# Substitutions in a minibinder against a DUF86 domain-containing protein

The target was a DUF86 domain-containing protein from Bacteroidales.

Target sequence: MQSISKADILDMLLFVEERIALTIERCSGIVSVNDFLYSPDKVDIFDATCMRLQTIGEAVKNIDNLTHHDLLAGYSDVPWKSIIGLRNIISHEYLSIDPAEIFRIVKIHLPQLHSVILKIKDDVDAGSVQDLL

Starting binder sequence: SLLDDPNSIVGREKAGNIERQKERLRQLARWVQAQFEAKRGRPLTRAEIRALQDRADRIVREARDDDEFALAMREVREIAHAN

Structure prediction before any mutation:
């Protein structure tokens, strides 16, 4: 097991933050599940959203592994297992996934996760959690 | 800066993401082939498989970010609908 540097942790947290922010922004015009399914101008947004959610889940898993579970354990109110599970999301046309679930993730859960990732980044930057790694 | 360095921790994460999306597009192309075979009631010929794979490979090669991969997914699906 090797240690990850503070700079590497901050870089990965910034990456996750940027991926979340982009996902929220690209879905800003999605106001119902039907926008994912039936809007001709928005149908490709669903697939891109699924891909971005997979990326977010994978990056969070990698942060958790690289910090030996110690960093994320300090934020126990967050459902990290569910978030890491996003890496298994599969396109609805290809292997069936509920578009309503993706809509809830983007509109309800991602803004909350974004705030938490920013707080974790600030805490790591300030040295509040640095020595646990 | 450090985020653009392919050897940085984020650079390796980005490279892994690109490879995962390319694999998803290849899996979709195989699914499209299966739809053609089911629709026609026969296996595709070698020439038909090559044509489908060449179209999918070109689309995959040109995609550079999440939005372009999403459009690539759509284009690969449209191969099934066009035939």
């Amino acid at each position: 097991m090797q240690s990850i540097s503070k700079a590497d942790i901050l870089d990965m947290l910034l990456f996750v933050e940027e991926r979340i922010a982009l996902t929220i922004e690209r879905c800003s015009g999605i106001v119902s599940v039907n926008d994912f399914l039936y809007s001709p101008d928005k149908v490709d947004i669903f697939d891109a959203t699924c891909m971005r959610l997979q990326t977010i889940g994978e990056a969070v898993k990698n942060i958790d592994n690289l910090t030996h579970h110690d960093l994320l354990a300090g934020y126990s109110d967050v459902p990290w297992k569910s978030i890491i599970g996003l890496r298994n999301i599969i396109s609805h046309e290809y292997l069936s996934i509920d578009p309503a679930e993706i809509f809830r993730i983007v509109k309800i859960h991602l803004p909350q996760l974004h705030s938490v990732i920013l707080k974790i980044k600030d805490d790591v930057d300030a040295g509040s959690v640095q020595d646990l790694l | 800066s450090l985020l653009d360095d392919p050897n940085s921790i984020v650079g390796r994460e980005k490279a892994g993401n690109i490879e995962r999306q390319k694999e998803r597009l290849r899996q979709l192309a195989r699914w499209v082939q299966a739809q053609f075979e089911a629709k026609r009631g026969r296996p595709l010929t070698r020439a038909e498989i090559r044509a489908l794979q060449d179209r999918a490979d070109r689309i995959v090669r040109e995609a550079r970010d999440d939005d372009e991969f999403a459009l690539a997914m759509r284009e690969v699906r449209e191969i099934a609908h066009a035939n």

All structures and binding outcomes described here were computed, not measured.

Step 1. I9Y and N17P were made together in helix 1 of the starting binder, where Ile9 lay against the target's Asp8 and Met12, and Asn17 against its Thr55. The pair was predicted to be strongly deleterious. The variant could not be placed reliably on the target. Proline lacks the backbone NH that a helix needs, making it a natural suspect, although the larger tyrosine may also have fitted poorly.

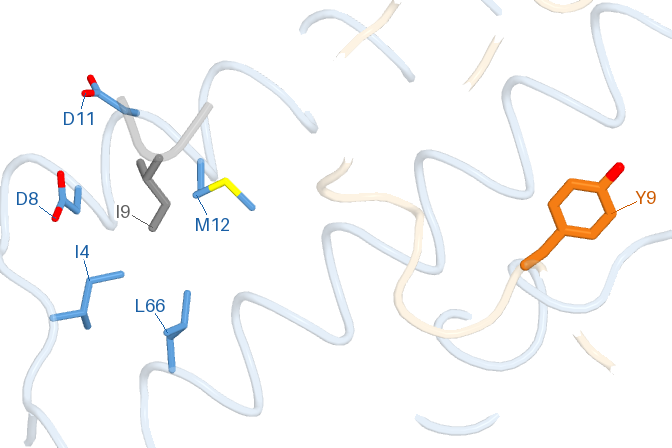
I9Y overlaid on the earlier design's pose, with the old side chain in gray, the new one in orange and target residues, including Asp8 and Met12, in blue. The close-ups each come from a single predicted structure, whose polar contacts are dashed; some don't hold up in repeat predictions, and the text doesn't count them.

Step 2. The starting design next received F36K, at a helix 1 position with no lasting target contact, and D66E in helix 3, where Asp66 formed salt bridges with the target's Arg19 and Arg52. Predicted to be beneficial, the combination became the best design so far. Lys36 stayed out of the interface, while Glu66 kept both bridges and added packing against target Ala48 and Met51. The binder's Asn17 also gained a hydrogen bond to target Thr55. Glutamate's extra reach probably helped, though F36K may have contributed.

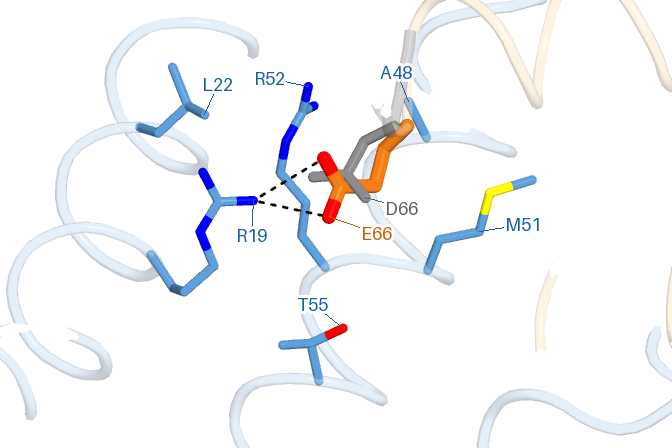
D66E beside target Arg19, Ala48, Met51 and Arg52.

Step 3. I9R put a charge where the binder's isoleucine met target Asp8 and Met12, and F69L removed a helix 3 ring that rested on target Met51. These substitutions were predicted to be highly deleterious, and no dependable complex emerged. Despite the nearby aspartate, arginine may have been a poor cover for Met12, or leucine too small for Met51.

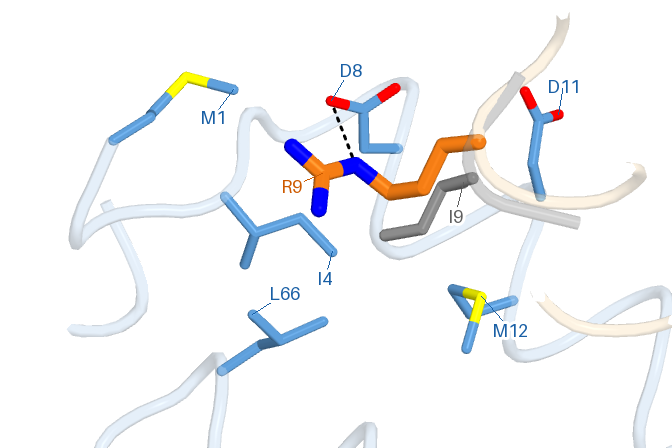
I9R near target Asp8, Asp11 and Met12.

Step 4. A70D and L71M altered neighbors in binder helix 3. Ala70 sat against the target's Asp44, Asp47 and Ala48, and Leu71 touched that same Asp44. The effect was predicted to be severely deleterious, with the binder's position left uncertain. Repulsion between the new carboxylate and the two target aspartates seemed the likeliest cause, but the methionine was not tested alone.

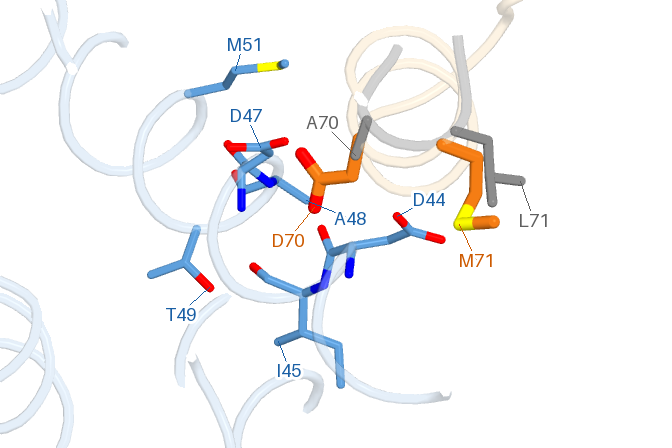
A70D and L71M overlaid on the earlier design's pose, with target Asp44, Asp47 and Ala48.

Step 5. L44R changed a binder loop residue outside the interface, while E66D shortened the glutamate that reached target Arg19, Ala48, Met51 and Arg52. Together they were predicted to be strongly deleterious and gave no well-defined binding mode. Lost reach may have mattered, but the starting design had formed an interface with Asp66, so the loop substitution may also have disturbed the binder's own fold.

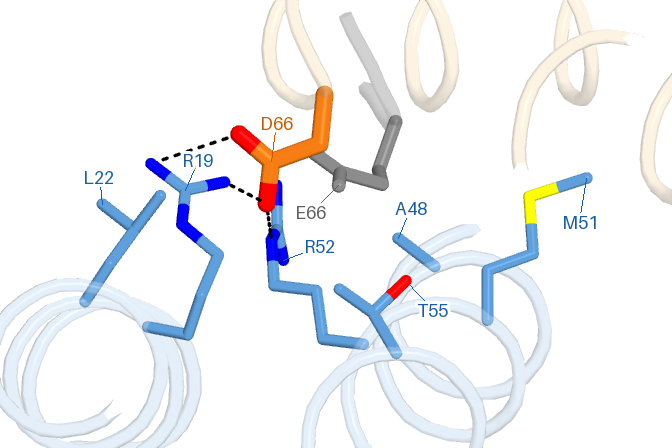
E66D with target Arg19, Met51 and Arg52.

Step 6. Q21E added a negative charge to helix 1, and D67G removed one from helix 3. The binder's Gln21 had touched target Met51 and hydrogen-bonded to Gln54, and its Asp67 had paired with target Arg26 and Arg52. This step was predicted to be very deleterious, leaving no trustworthy contacts to inspect. Glycine cannot make those salt bridges and tends to loosen a helix, and a charge beside Met51 may have added to the cost.

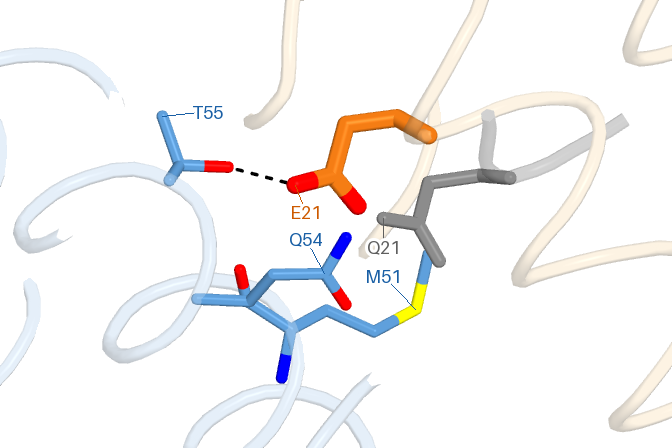
Q21E facing target Met51, Gln54 and Thr55.

Step 7. I9H replaced the binder's contact with target Asp8 and Met12, and A70R replaced the methyl group tucked against target Asp44, Asp47 and Ala48. The prediction was for a strongly deleterious effect, and the complex was poorly defined. Arginine's charge should have suited the aspartates, so any fault at position 70 probably lay in its size. The more polar histidine could also have been responsible.

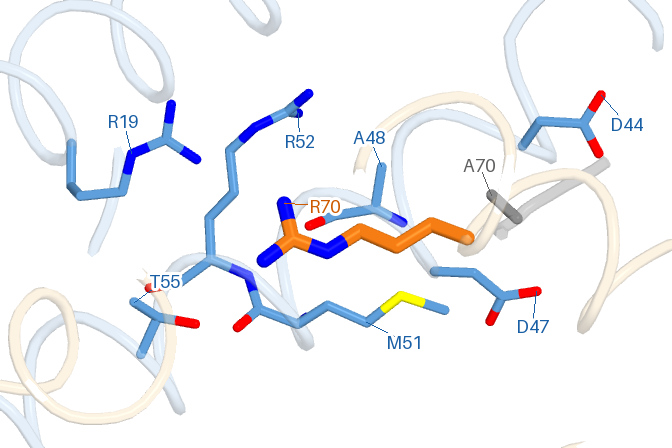
A70R overlaid on the earlier design's pose, among target Asp44, Asp47, Ala48 and Arg52.

Step 8. E13W and R77H put rings into binder helices 1 and 3. Glu13 had lain across the target's Met12, Phe15 and Ala59, hydrogen-bonding to Asn62 and the Ala59 backbone, while Arg77 formed a salt bridge with target Asp47. The two were predicted to be highly deleterious, with no reliable placement of the binder. Tryptophan may have been too bulky, and histidine, short and mostly uncharged, was unlikely to preserve the bridge.

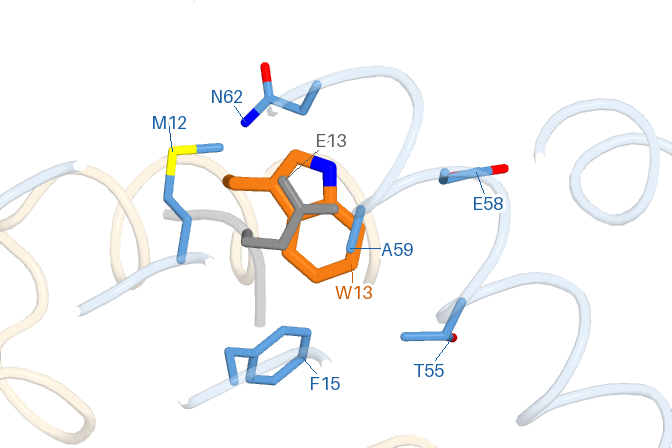
E13W near target Met12, Phe15, Ala59 and Asn62.

Step 9. E13Q turned that same binder glutamate into an amide, and R74K exchanged a helix 3 arginine that packed and paired with target Asp44. They were predicted to be strongly deleterious. Gln13 kept the packing and the bond to target Asn62 but lost the one to the Ala59 backbone, and Lys74 only grazed target Pro40 and Asp44. The binder's Arg20 also came close to the like-charged target Arg87. The missing salt bridge and hydrogen bond were both plausible causes.

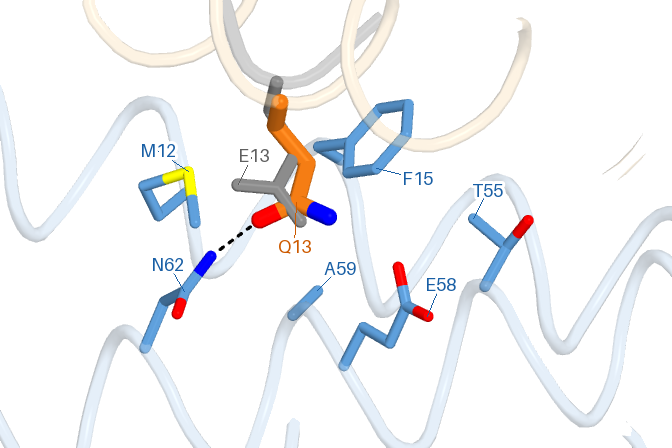
E13Q alongside target Met12, Phe15, Ala59 and Asn62.

Step 10. In binder helix 3, E66D shortened the partner of target Arg19 and Arg52, and A70E replaced the alanine facing target Asp44, Asp47 and Ala48. This pairing was predicted to be severely deleterious and yielded no convincing complex. As in step 4, an acid at position 70 probably clashed with its acidic surroundings, here compounded by less reach at 66.

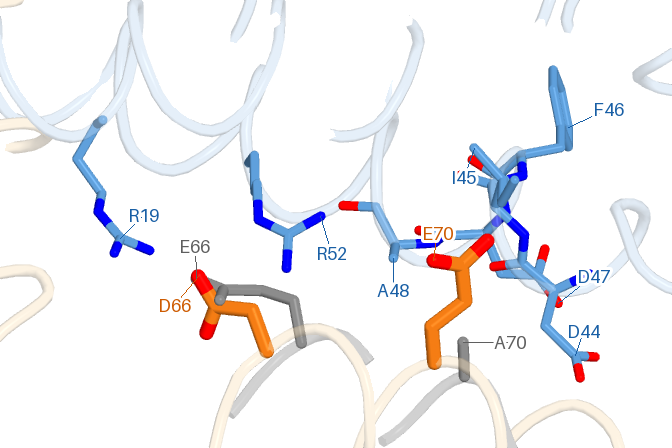
E66D and A70E overlaid on the earlier design's pose, with target Arg19, Asp44, Asp47 and Arg52.

Step 11. E66Y and F69W enlarged two binder residues that both touched target Met51, with Glu66 also bridging to Arg19 and Arg52. The result was predicted to be very deleterious. No bound arrangement could be trusted, but tyrosine had no negative charge to offer the arginines, and two larger side chains a helical turn apart may have crowded the methionine.

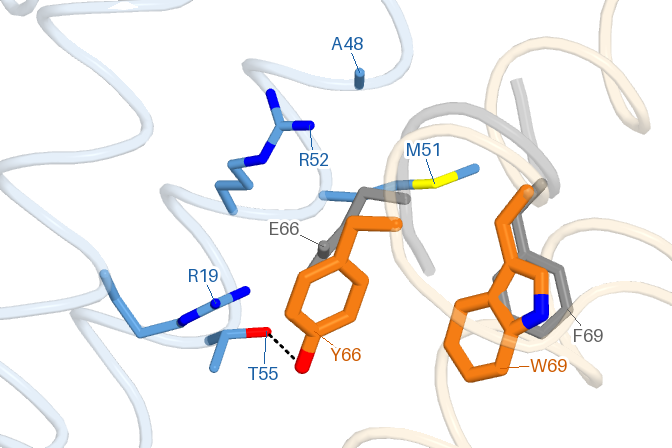
E66Y and F69W around target Arg19, Met51 and Arg52.

Step 12. E13M and K39R both fell in binder helix 1. Lys39 had no regular partner on the target, whereas Glu13 combined packing with hydrogen bonds to target Ala59 and Asn62. The substitutions were predicted to be deleterious, though less so than the earlier losses. Met13 rested against target Met12, Phe15 and Asn62 without either hydrogen bond, and Arg39 remained outside the interface. This suggested that packing alone did not fully satisfy position 13.

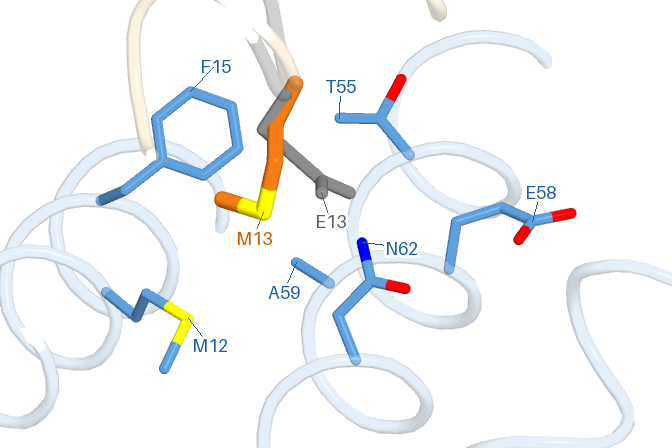
E13M with target Met12, Phe15 and Asn62.

Step 13. L3H changed a binder loop leucine that touched target Leu14, and V10L lengthened a helix 1 valine nestled among target Asp11, Met12 and Phe15. A strongly deleterious effect was predicted, and the binder found no clear position. The valine's site may have been too tight for leucine, or histidine may have weakened a hydrophobic contact.

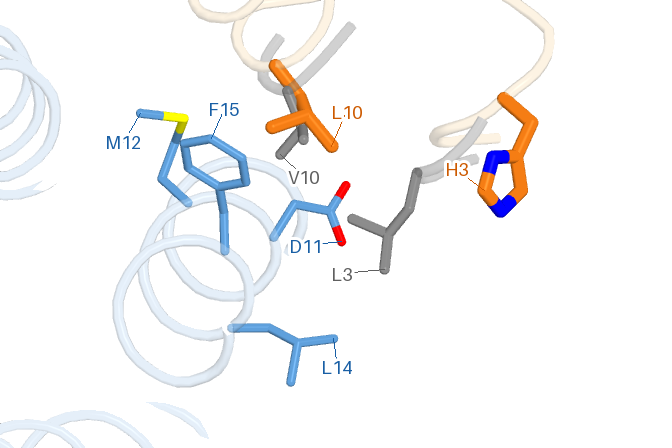
V10L and L3H by target Asp11, Met12, Leu14 and Phe15.

Step 14. K14N and Q21F were made in binder helix 1, where Lys14 leaned on target Phe15 and Gln21 engaged target Met51 and Gln54. They were predicted to be beneficial, and both were carried forward. Asn14 made no lasting contact, while Phe21 gave up the hydrogen bond to Gln54 and packed against target Met51 and Thr55. The binder's Leu3 now reached Phe15, and its Asn17 lost the bond to Thr55. An aromatic ring against methionine plausibly outweighed those lost bonds, although K14N could not be discounted.

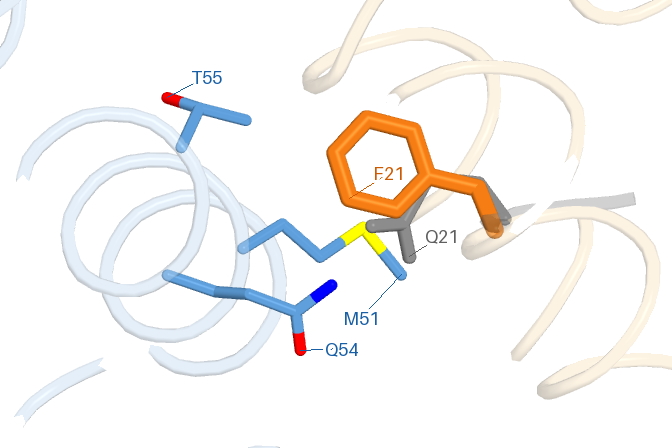
Q21F beside target Met51, Gln54 and Thr55.

Step 15. The new best design so far received R24Y and A70H. Arg24, in helix 1, had bonded to the backbone of target Ser91 and touched Tyr94, while Ala70 faced target Asp44, Asp47 and Ala48. This was predicted to be highly deleterious. Tyr24 lay against target Ile90 and Tyr94 without the hydrogen bond. His70 bonded to the Asp44 backbone but lost Asp47, and the binder's Phe21 left target Thr55. The larger residue at 70 may have disturbed the fit, but the contacts did not clearly explain so large a drop.

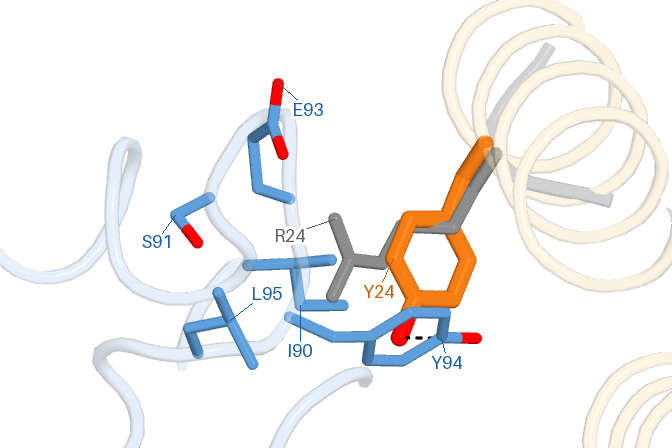
R24Y near target Ile90, Ser91 and Tyr94.

Step 16. E66D and R77Y altered two salt-bridging residues of binder helix 3, Glu66 then being paired with target Arg19 and Arg77 with target Asp47. The combination was predicted to be severely deleterious, and no reliable interface formed. Tyrosine could not supply arginine's positive charge, which presumably added to the cost of a shorter acid.

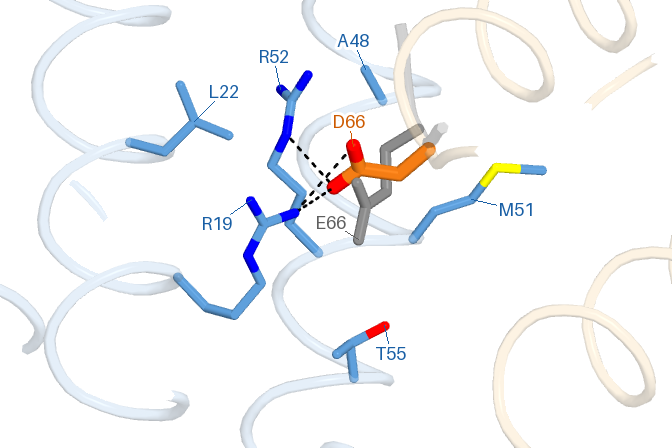
E66D among target Arg19, Ala48, Met51 and Arg52.

Step 17. F21L and E66D trimmed the binder on both sides of target Met51, where Phe21 also touched target Thr55 and Glu66 reached target Arg19, Ala48 and Arg52. They were predicted to be strongly deleterious. Leu21 retained only Met51. Asp66 formed salt bridges with both arginines but no longer touched Ala48 or Met51, suggesting that charge pairing could not make up for thinner packing in this patch.

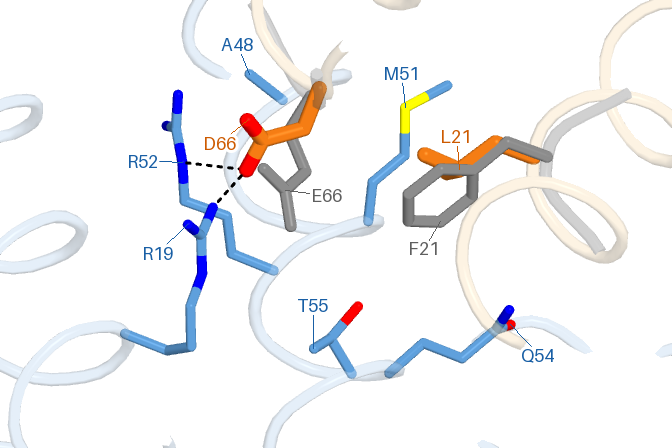
E66D and F21L with target Arg19, Met51, Arg52 and Thr55.

Step 18. R24Q replaced the binder arginine that contacted target Ser91 and Tyr94, and V60G removed a helix 2 side chain outside the interface. The pair was predicted to be beneficial and was kept. Gln24 hydrogen-bonded to target Gln54, and Gly60 made no steady contact. The binder's Trp31 met target Leu95, and its Glu66 bonded to target Thr55, which Phe21 no longer touched. A small resettling of the binder may have helped, but neither substitution was isolated.

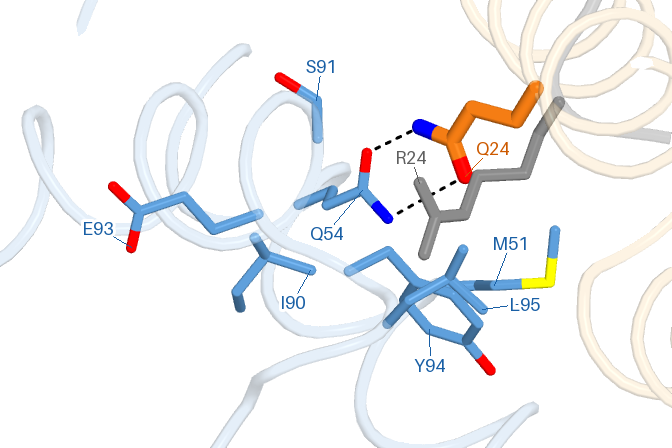
R24Q with target Gln54, Ser91 and Tyr94.

The best design overall came from step 18 and carried K14N, Q21F, R24Q, F36K, V60G and D66E. It was predicted to be far better than the start, with a confidently modelled interface.

Final binder sequence: SLLDDPNSIVGRENAGNIERFKEQLRQLARWVQAQKEAKRGRPLTRAEIRALQDRADRIGREARDEDEFALAMREVREIAHAN

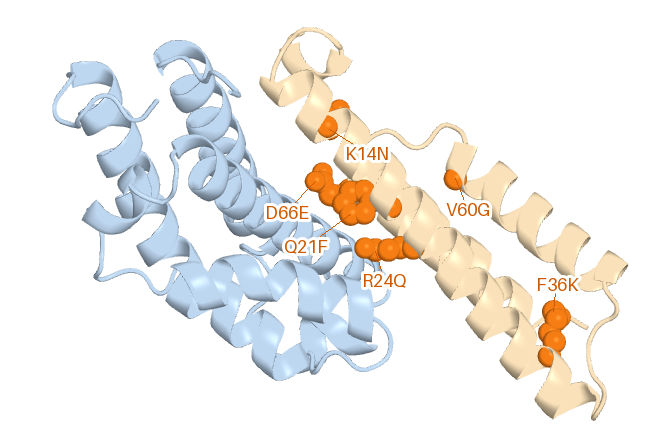
The final complex, with the target in pale blue, the binder in pale orange and side chains that differ from the start as orange spheres.

The predictions favored a binder whose helices 1 and 3 enclosed target Met51, using Phe21, Glu66, Phe69 and Met73. Along helix 3 they favored complementary charges: Glu66 and Asp67 toward the target's Arg19, Arg26 and Arg52, and Arg74 and Arg77 toward its Asp44 and Asp47, with a small alanine at binder position 70 in between. On helix 1, the preferred design kept compact hydrophobic Ile9 and Val10 against target Met12, a Glu13 that both packed and hydrogen-bonded near target Ala59 and Asn62, and a neutral Gln24 facing target Gln54.

The predictions disfavored variants with charge or bulk at binder position 70, aspartate or tyrosine at 66, or replacements for Ile9, Val10, Glu13, Phe69 or the salt-bridging residues at 67, 74 and 77. Even conservative exchanges appeared among the large predicted losses, suggesting that reach and shape mattered alongside charge. Because substitutions always came in pairs, each single-position preference remained an inference, best supported at the repeatedly varied positions 13, 66 and 70.